Researcher: The target is an anti-sigma factor antagonist from Rubrobacteraceae, or possibly one domain of it: MDLHTAPKFQGAVERAAENESVGAVVVDLEEVAFMDSTALSSLMRSKDTLDQRGISLRLAAPSRAVERIFSVTGFQDYFDIFPSREAAIPA

The starting binder is a nanobody, numbered sequentially along its chain: QVQLVESGGGLVQAGGSLRLSCAASGSISSRTTWGWYRQAPGKQRELVAAIGSLGSTVYADSVKGRFTISRDNAKNTVYLQMNSLKPGDTAVYYCNLYQRRGGTYPEYWGQGTQVTVSS

This is the structural model for those sequences.
Amino acid sequence: MDLHTAPKFQGAVERAAENESVGAVVVDLEEVAFMDSTALSSLMRSKDTLDQRGISLRLAAPSRAVERIFSVTGFQDYFDIFPSREAAIPA
Amino acid sequence: QVQLVESGGGLVQAGGSLRLSCAASGSISSRTTWGWYRQAPGKQRELVAAIGSLGSTVYADSVKGRFTISRDNAKNTVYLQMNSLKPGDTAVYYCNLYQRRGGTYPEYWGQGTQVTVSS
Repeated sequence: MDLHTAPKFQGAVERAAENESVGAVVVDLEEVAFMDSTALSSLMRSKDTLDQRGISLRLAAPSRAVERIFSVTGFQDYFDIFPSREAAIPA
Repeated sequence: QVQLVESGGGLVQAGGSLRLSCAASGSISSRTTWGWYRQAPGKQRELVAAIGSLGSTVYADSVKGRFTISRDNAKNTVYLQMNSLKPGDTAVYYCNLYQRRGGTYPEYWGQGTQVTVSS
């Protein structure tokens, strides 16, 4: 995770933890401009931790750049990704 | 239906090496993510390494530089090469396959293989 995006990513994770509801945690990626292998590893660890508690991890509003990172790595098939925070909130 | 079979675990002295293998039977898609996870007694399961459908890899900080995940798509197999093993690496290691298939995301787990690193 580069220095430009680290606080934004950490902030998104912290806000998601504060807003856990109905068996899901939504990480809003709207202000996250970039993701590296450290950020991907953190998301994968978070998903596994939540899965063990029966809680789904949902990723919302990734930027075009972040979407491309998911696409070229192939990890878009691993995560539940939504176009907006509103779309990621369970009914 | 997919079944995962792990092999390669065992007892090894610190500083030694092991190679774990996990082979999938059945039909799997090209859109797969493989993972190796481990769980020591009394601890939460943790991600060790993962490899995406296009070969990108992710590692836990505790194993970077010592462990290497790789995949052989022709054999539907994932490997974990574990070098410079430490007693703290002792755990049951599980292989995981996550795949996208149509509109579903099936996830499969192996039964686990014991790795014991003696000092």

How does it sit?

Modeller: It lies across two helical stretches of the target. The binder's CDR2 covers target Leu40, Ser41, Met44, Val72, Thr73 and Phe75, while its Thr33 and Tyr98 meet target Tyr78. Binder Arg31 forms a salt bridge with target Asp77, and framework Arg45 forms another with target Asp48. These structures and all effects on binding are computed estimates, not measurements. The starting design is our reference until something improves on it.

Researcher: The first step is Gly52→Lys + Ser53→Tyr in CDR2. Both old residues graze target Thr73, with Gly52 also near Phe75 and Ser53 near Gly74 and Asp77. My budget covers only predicted gains in binding. Does this qualify?

Modeller: It doesn't; predicted binding falls sharply. No reliable pose emerges, perhaps because two large side chains cannot fit where the loop runs close to the target.

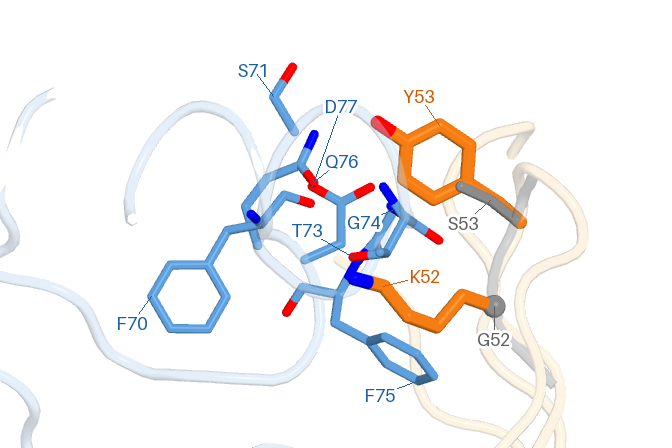
Gly52→Lys + Ser53→Tyr overlaid on the reference near target Thr73 to Asp77, with old side chains gray, new ones orange and target residues blue. Throughout, dashed lines are the polar contacts of just the one model drawn; a bond that most other predictions lack is treated as absent in the text.

Researcher: Would Leu54→Arg + Ser56→Ala be preferred over the reference? Leu54 rests on target Val72 and Thr73, and Ser56 on Thr73.

Modeller: Yes, it is predicted to bind better and becomes the reference. Both positions keep their contacts, and Arg54 adds target Gly74. Its longer chain may cover more of the helix end, though either replacement could be responsible.

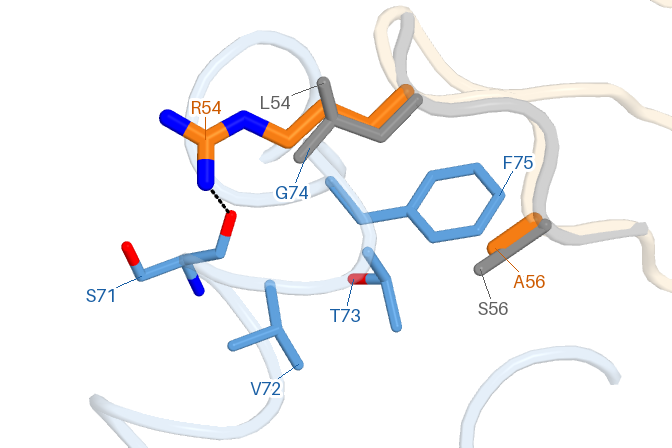
Leu54→Arg + Ser56→Ala beside target Val72, Thr73 and Gly74.

Researcher: Is Arg54→Lys + Ala56→Thr a weaker or stronger partner? Arg54 spans target Val72 to Gly74, and Ala56 touches Thr73.

Modeller: Apparently neither, by the prediction, so the reference stays. Thr56 adds target Phe75, but Lys54 gives up Gly74 and binder Leu47 loses target Met44. These changes may cancel.

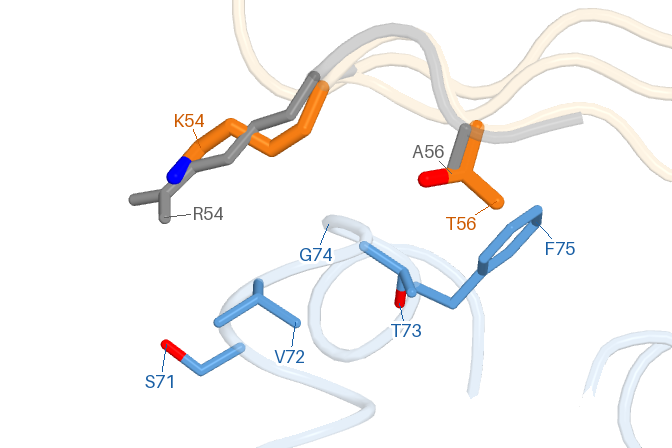
Arg54→Lys + Ala56→Thr beside target Val72 to Phe75.

Researcher: Arg54→Glu + Tyr98→Phe changes that same arginine and a CDR3 tyrosine lying against target Lys47 and Tyr78. Does it earn a place in the budget?

Modeller: It doesn't; expected binding is flat. Glu54 touches the same residues despite its opposite charge, suggesting that positive charge is not essential there. Phe98 keeps target Tyr78 but loses Lys47, and binder Leu47 again leaves Met44.

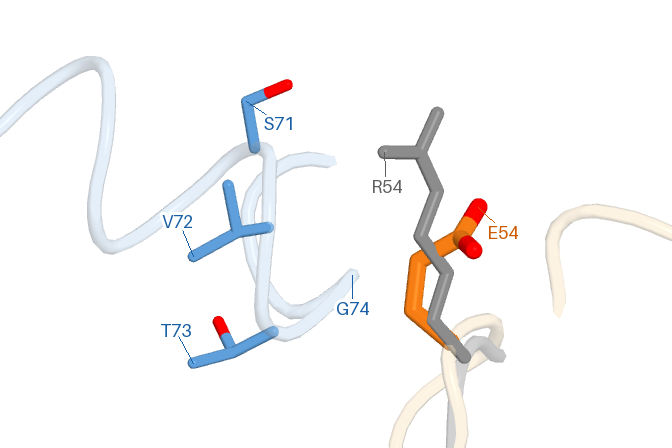
Arg54→Glu beside target Ser71 to Gly74.

Researcher: Would you choose Arg31→Tyr + Arg54→His over the reference? Arg31 pairs with target Asp77, and Arg54 covers Val72 to Gly74.

Modeller: No, the reference is predicted to bind far better. His54 keeps those contacts and adds hydrogen bonds to the backbone of target Ser71 and Val72. Tyr31 still touches Asp77 but cannot form a salt bridge, which is the likelier cost.

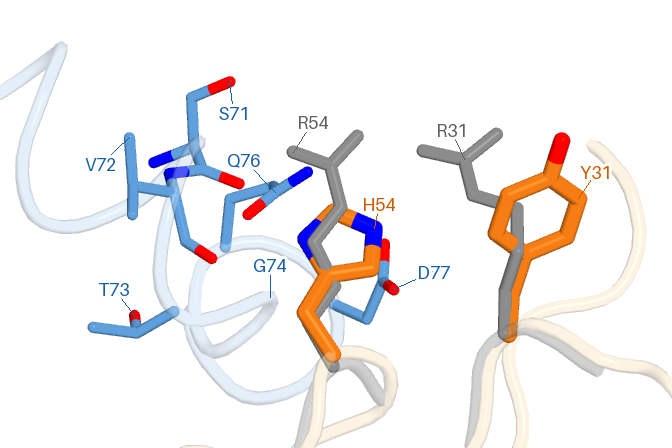
Arg31→Tyr + Arg54→His near target Ser71, Val72 and Asp77.

Researcher: Is Arg31→Lys + Ala56→Ser weaker or stronger? The old residues meet target Asp77 and Thr73, respectively.

Modeller: Weaker, the prediction suggests. Ser56 still touches Thr73, while Lys31 reaches Asp77 without a salt bridge. Arginine's longer reach and forked tip may matter beyond its charge, although undoing Ala56 could also contribute.

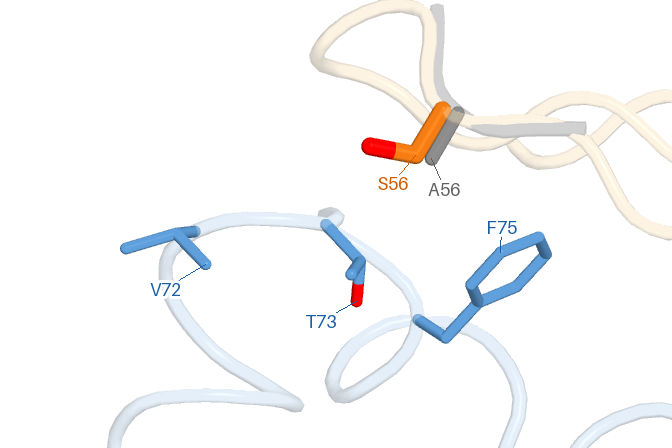
Ala56→Ser beside target Val72, Thr73 and Phe75.

Researcher: Does Thr57→Val + Val58→Gly merit the budget? Thr57 only brushes target Ser37, while Val58 now nestles against Ser41, Met44 and Phe75.

Modeller: It doesn't; computed binding drops steeply, and the binder has no dependable placement. Glycine removes the side chain covering that largely hydrophobic patch and may loosen the backbone too.

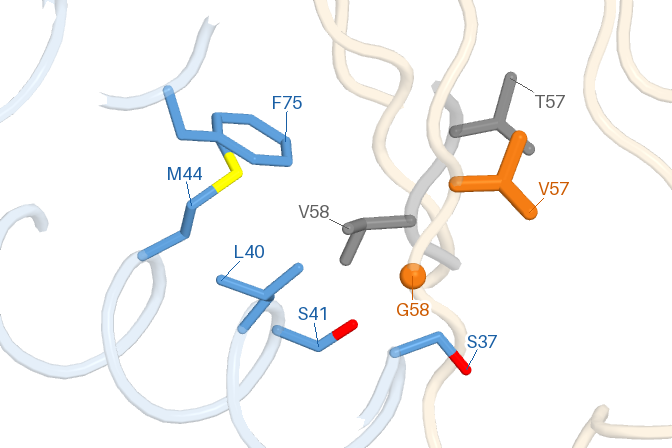
Thr57→Val + Val58→Gly near target Ser37, Ser41, Met44 and Phe75.

Researcher: Would Ala50→Met + Tyr98→Lys be preferred? Ala50 sits on target Met44, and Tyr98 on Lys47 and Tyr78.

Modeller: No, the reference has much better predicted binding. Met50 adds target Tyr78 and binder Ala56 gains Phe75, but binder Leu47 loses target Met44 and Arg45. Lys98 keeps only Tyr78. Methionine may push the surfaces apart, and the new lysine may be repelled by target Lys47.

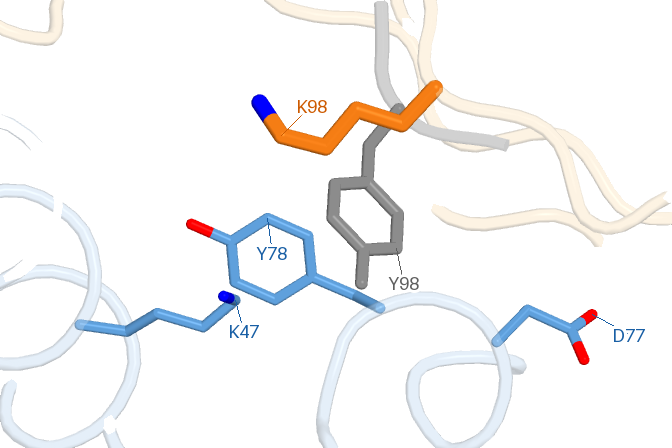
Tyr98→Lys near target Lys47, Asp77 and Tyr78.

Researcher: Is Thr33→Ile + Tyr59→Asn a weaker or stronger partner? Thr33 lies against target Phe75 and Tyr78, and Tyr59 skims Ser41.

Modeller: Neither, as modelled. Ile33 keeps both rings and adds target Asp77, binder Ala50 gains Phe75, and Asn59 stays peripheral. Binder Arg31 loses its packing against Asp77, so contact seems mostly redistributed.

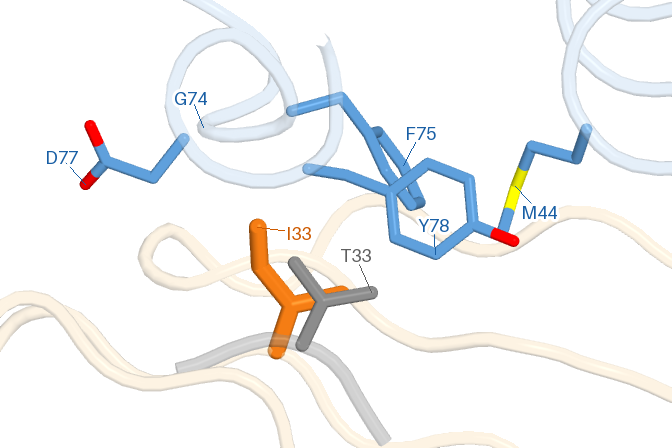
Thr33→Ile near target Phe75, Asp77 and Tyr78.

Researcher: Is Ile51→Leu + Ser53→Gly worth funding? Ile51 lightly touches target Phe75, and Ser53 grazes Thr73, Gly74 and Asp77.

Modeller: It isn't; predicted binding goes down. Leu51 remains marginal, Gly53 gains a backbone hydrogen bond with target Gly74, and binder Ala50 reaches Phe75. These contacts don't explain the decline, though glycine might make the loop too flexible.

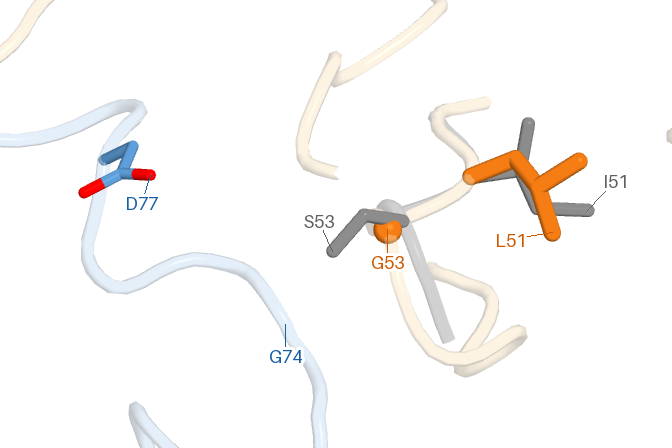
Ile51→Leu + Ser53→Gly near target Gly74 and Asp77.

Researcher: Would Thr33→Glu + Glu107→Tyr beat the reference? Thr33 meets target Phe75 and Tyr78, while Glu107 sits near the similarly charged Asp51.

Modeller: No, the reference is expected to bind far better, and the variant finds no convincing pose. Glu33 would put a negative charge against aromatic rings and near target Asp77. That could outweigh any relief at 107, though the tyrosine may itself fit poorly.

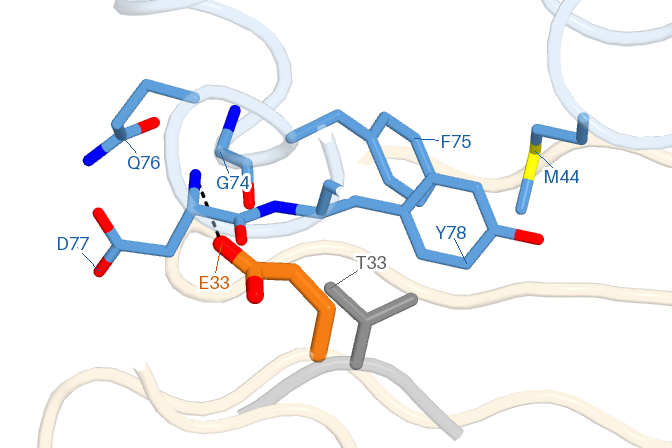
Thr33→Glu near target Phe75, Asp77 and Tyr78.

Researcher: Is Ala50→Val + Gly52→Arg weaker or stronger? Ala50 contacts target Met44, and Gly52 lies just within reach of Thr73 and Phe75.

Modeller: Much weaker in the prediction, with no trustworthy pose. Both replacements add bulk facing the target, so crowding is plausible, particularly from arginine.

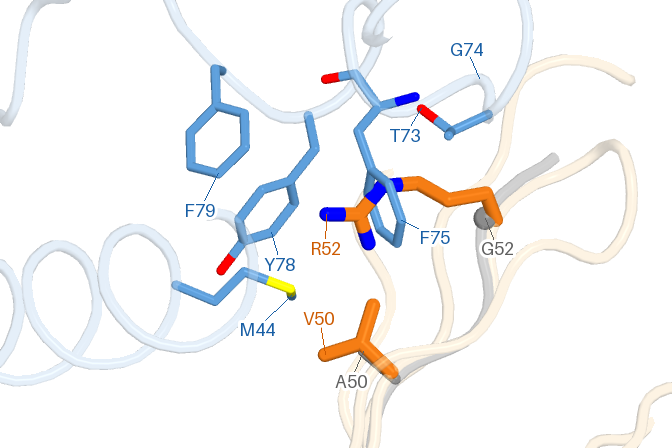
Ala50→Val + Gly52→Arg overlaid on the reference near target Met44, Thr73 and Phe75.

Researcher: Does Gly52→Arg + Ser53→Asn qualify for the budget? The old pair lightly touches the target between Thr73 and Asp77.

Modeller: It doesn't; modelled binding plunges and the pose is uncertain. Every long, charged side chain at 52 has come with this result, which points to a lack of room, though none appears alone.

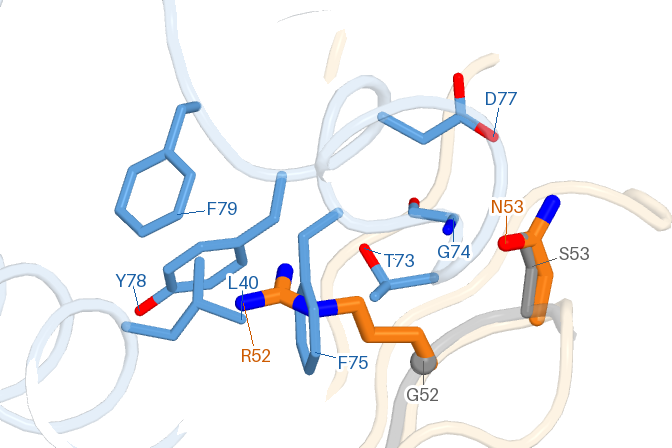
Gly52→Arg + Ser53→Asn overlaid on the reference near target Thr73, Gly74, Phe75 and Asp77.

Researcher: Would Val58→Phe + Tyr98→Ser engage the target better? Val58 covers target Ser41, Met44 and Phe75, and Tyr98 covers Lys47 and Tyr78.

Modeller: No, the prediction heavily favors the reference and cannot place the variant reliably. Phenylalanine may overfill one site while serine strips the other of its ring.

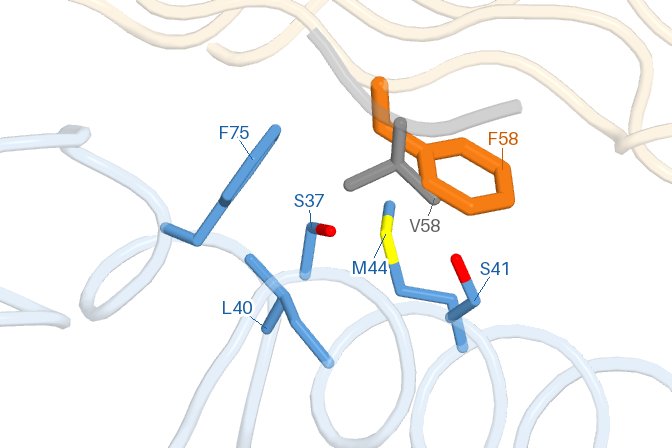
Val58→Phe near target Ser41, Met44 and Phe75.

Researcher: Is Val58→His + Tyr59→Asn a weaker or stronger partner? Val58 fills that same patch, and Tyr59 just reaches target Ser41.

Modeller: Far weaker, it appears from the prediction, with no settled pose. Asn59 was tolerated alongside Ile33, so suspicion falls on histidine, which is larger and more polar than valine.

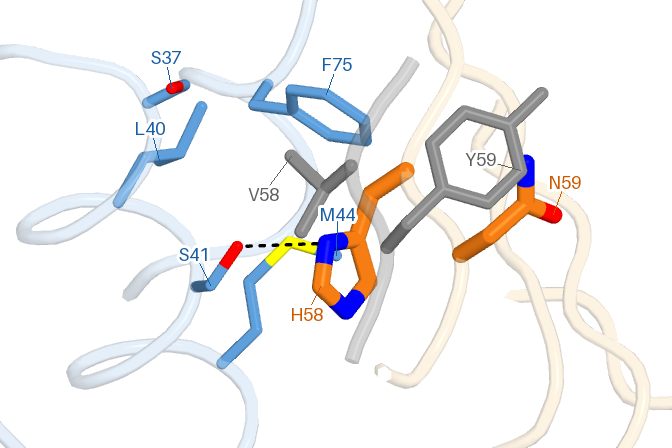
Val58→His + Tyr59→Asn near target Ser41, Met44 and Phe75.

Researcher: Should the budget cover Ser53→Ile + Tyr59→Ile? Ser53 brushes target Thr73, Gly74 and Asp77, and Tyr59 brushes Ser41.

Modeller: No; expected binding falls a long way, leaving no credible pose. Position 59 has accepted a change before, so the likelier trouble is a branched, nonpolar side chain at 53, beside the target's backbone and aspartate.

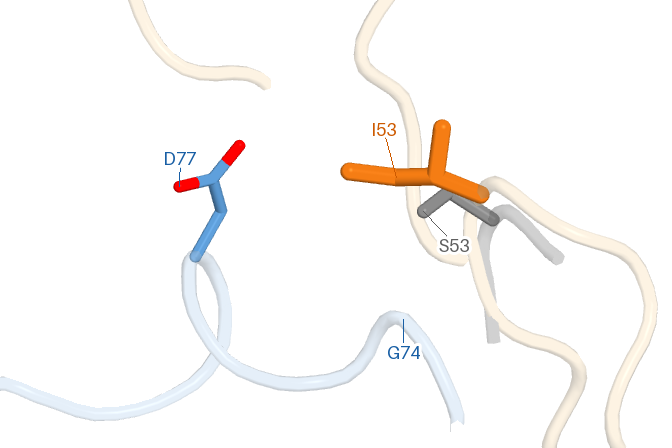
Ser53→Ile near target Gly74 and Asp77.

Researcher: Would Thr32→Asn + Gly52→Ala be preferred? Thr32 has no lasting target contact, and Gly52 grazes target Thr73 and Phe75.

Modeller: Yes, it is predicted to bind better, and it becomes the reference. Ala52 settles against target Gly74 and Phe75, and binder Arg54 gains a backbone hydrogen bond with Thr73, although binder Thr33 loses Phe75. A methyl group may fill a gap too small for lysine or arginine. Asn32 makes no steady contact but could help indirectly.

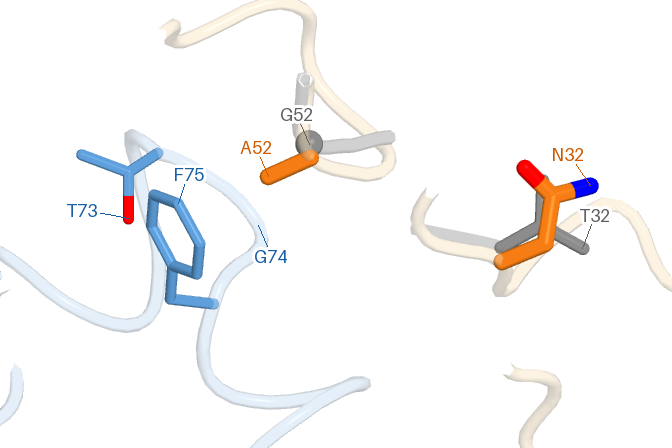
Thr32→Asn + Gly52→Ala near target Thr73, Gly74 and Phe75.

Researcher: Is Pro106→Ala + Glu107→Asn weaker or stronger? Pro106 has no steady hold on the target, and Glu107 lies near target Asp51.

Modeller: Stronger, by the prediction, so both replacements carry forward. Asn107 just brushes Asp51, Ala106 makes no lasting contact, and binder Val58 gains target Ser37. Removing the repulsion between two acids probably helps, though losing proline may also reshape the loop.

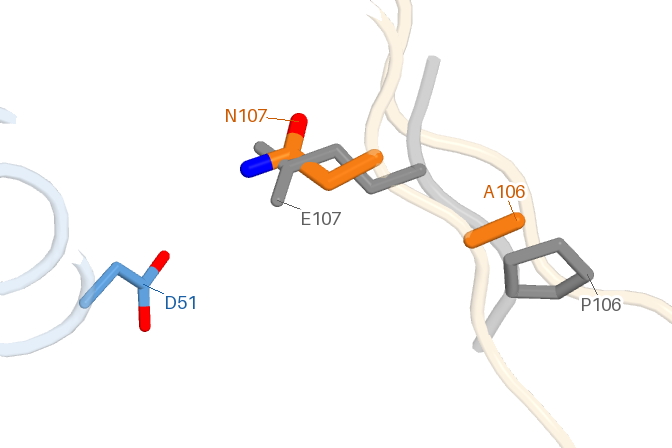
Pro106→Ala + Glu107→Asn near target Asp51.

Researcher: Which design is best overall?

Modeller: This last one. It carries Thr32→Asn + Gly52→Ala + Leu54→Arg + Ser56→Ala + Pro106→Ala + Glu107→Asn, and is predicted to bind far better than the start, with a confidently modelled interface. Its sequence is: QVQLVESGGGLVQAGGSLRLSCAASGSISSRNTWGWYRQAPGKQRELVAAIASRGATVYADSVKGRFTISRDNAKNTVYLQMNSLKPGDTAVYYCNLYQRRGGTYANYWGQGTQVTVSS

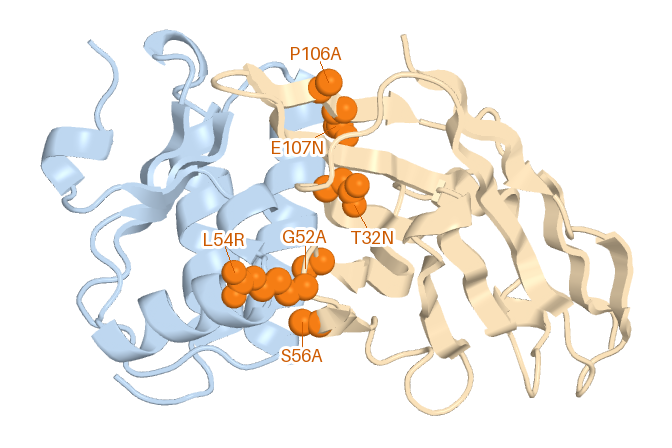
The whole final complex, with the target pale blue, the binder pale orange and side chains that differ from the start as orange spheres.

Researcher: What does this target want from a binder?

Modeller: The predictions favor a close CDR2 fit around target Thr73 to Phe75, flanked by salt bridges from binder Arg31 to target Asp77 and binder Arg45 to target Asp48. Within CDR2 they favor alanine at 50, 52 and 56, a compact hydrophobic valine at 58, and serine at 53, which in the final design hydrogen-bonds to target Asp77 and the Gly74 backbone. A long side chain of either charge suits 54. Target Tyr78 is best met by an aromatic ring at binder 98 and threonine or isoleucine at 33, while a small neutral residue at 107 suits target Asp51.

They disfavor bulk at binder 50, 52 and 53, glycine or rings at 58, an acid at 33 or 107, and losing Arg31 or the ring at 98. Because every step pairs replacements, each preference remains an inference.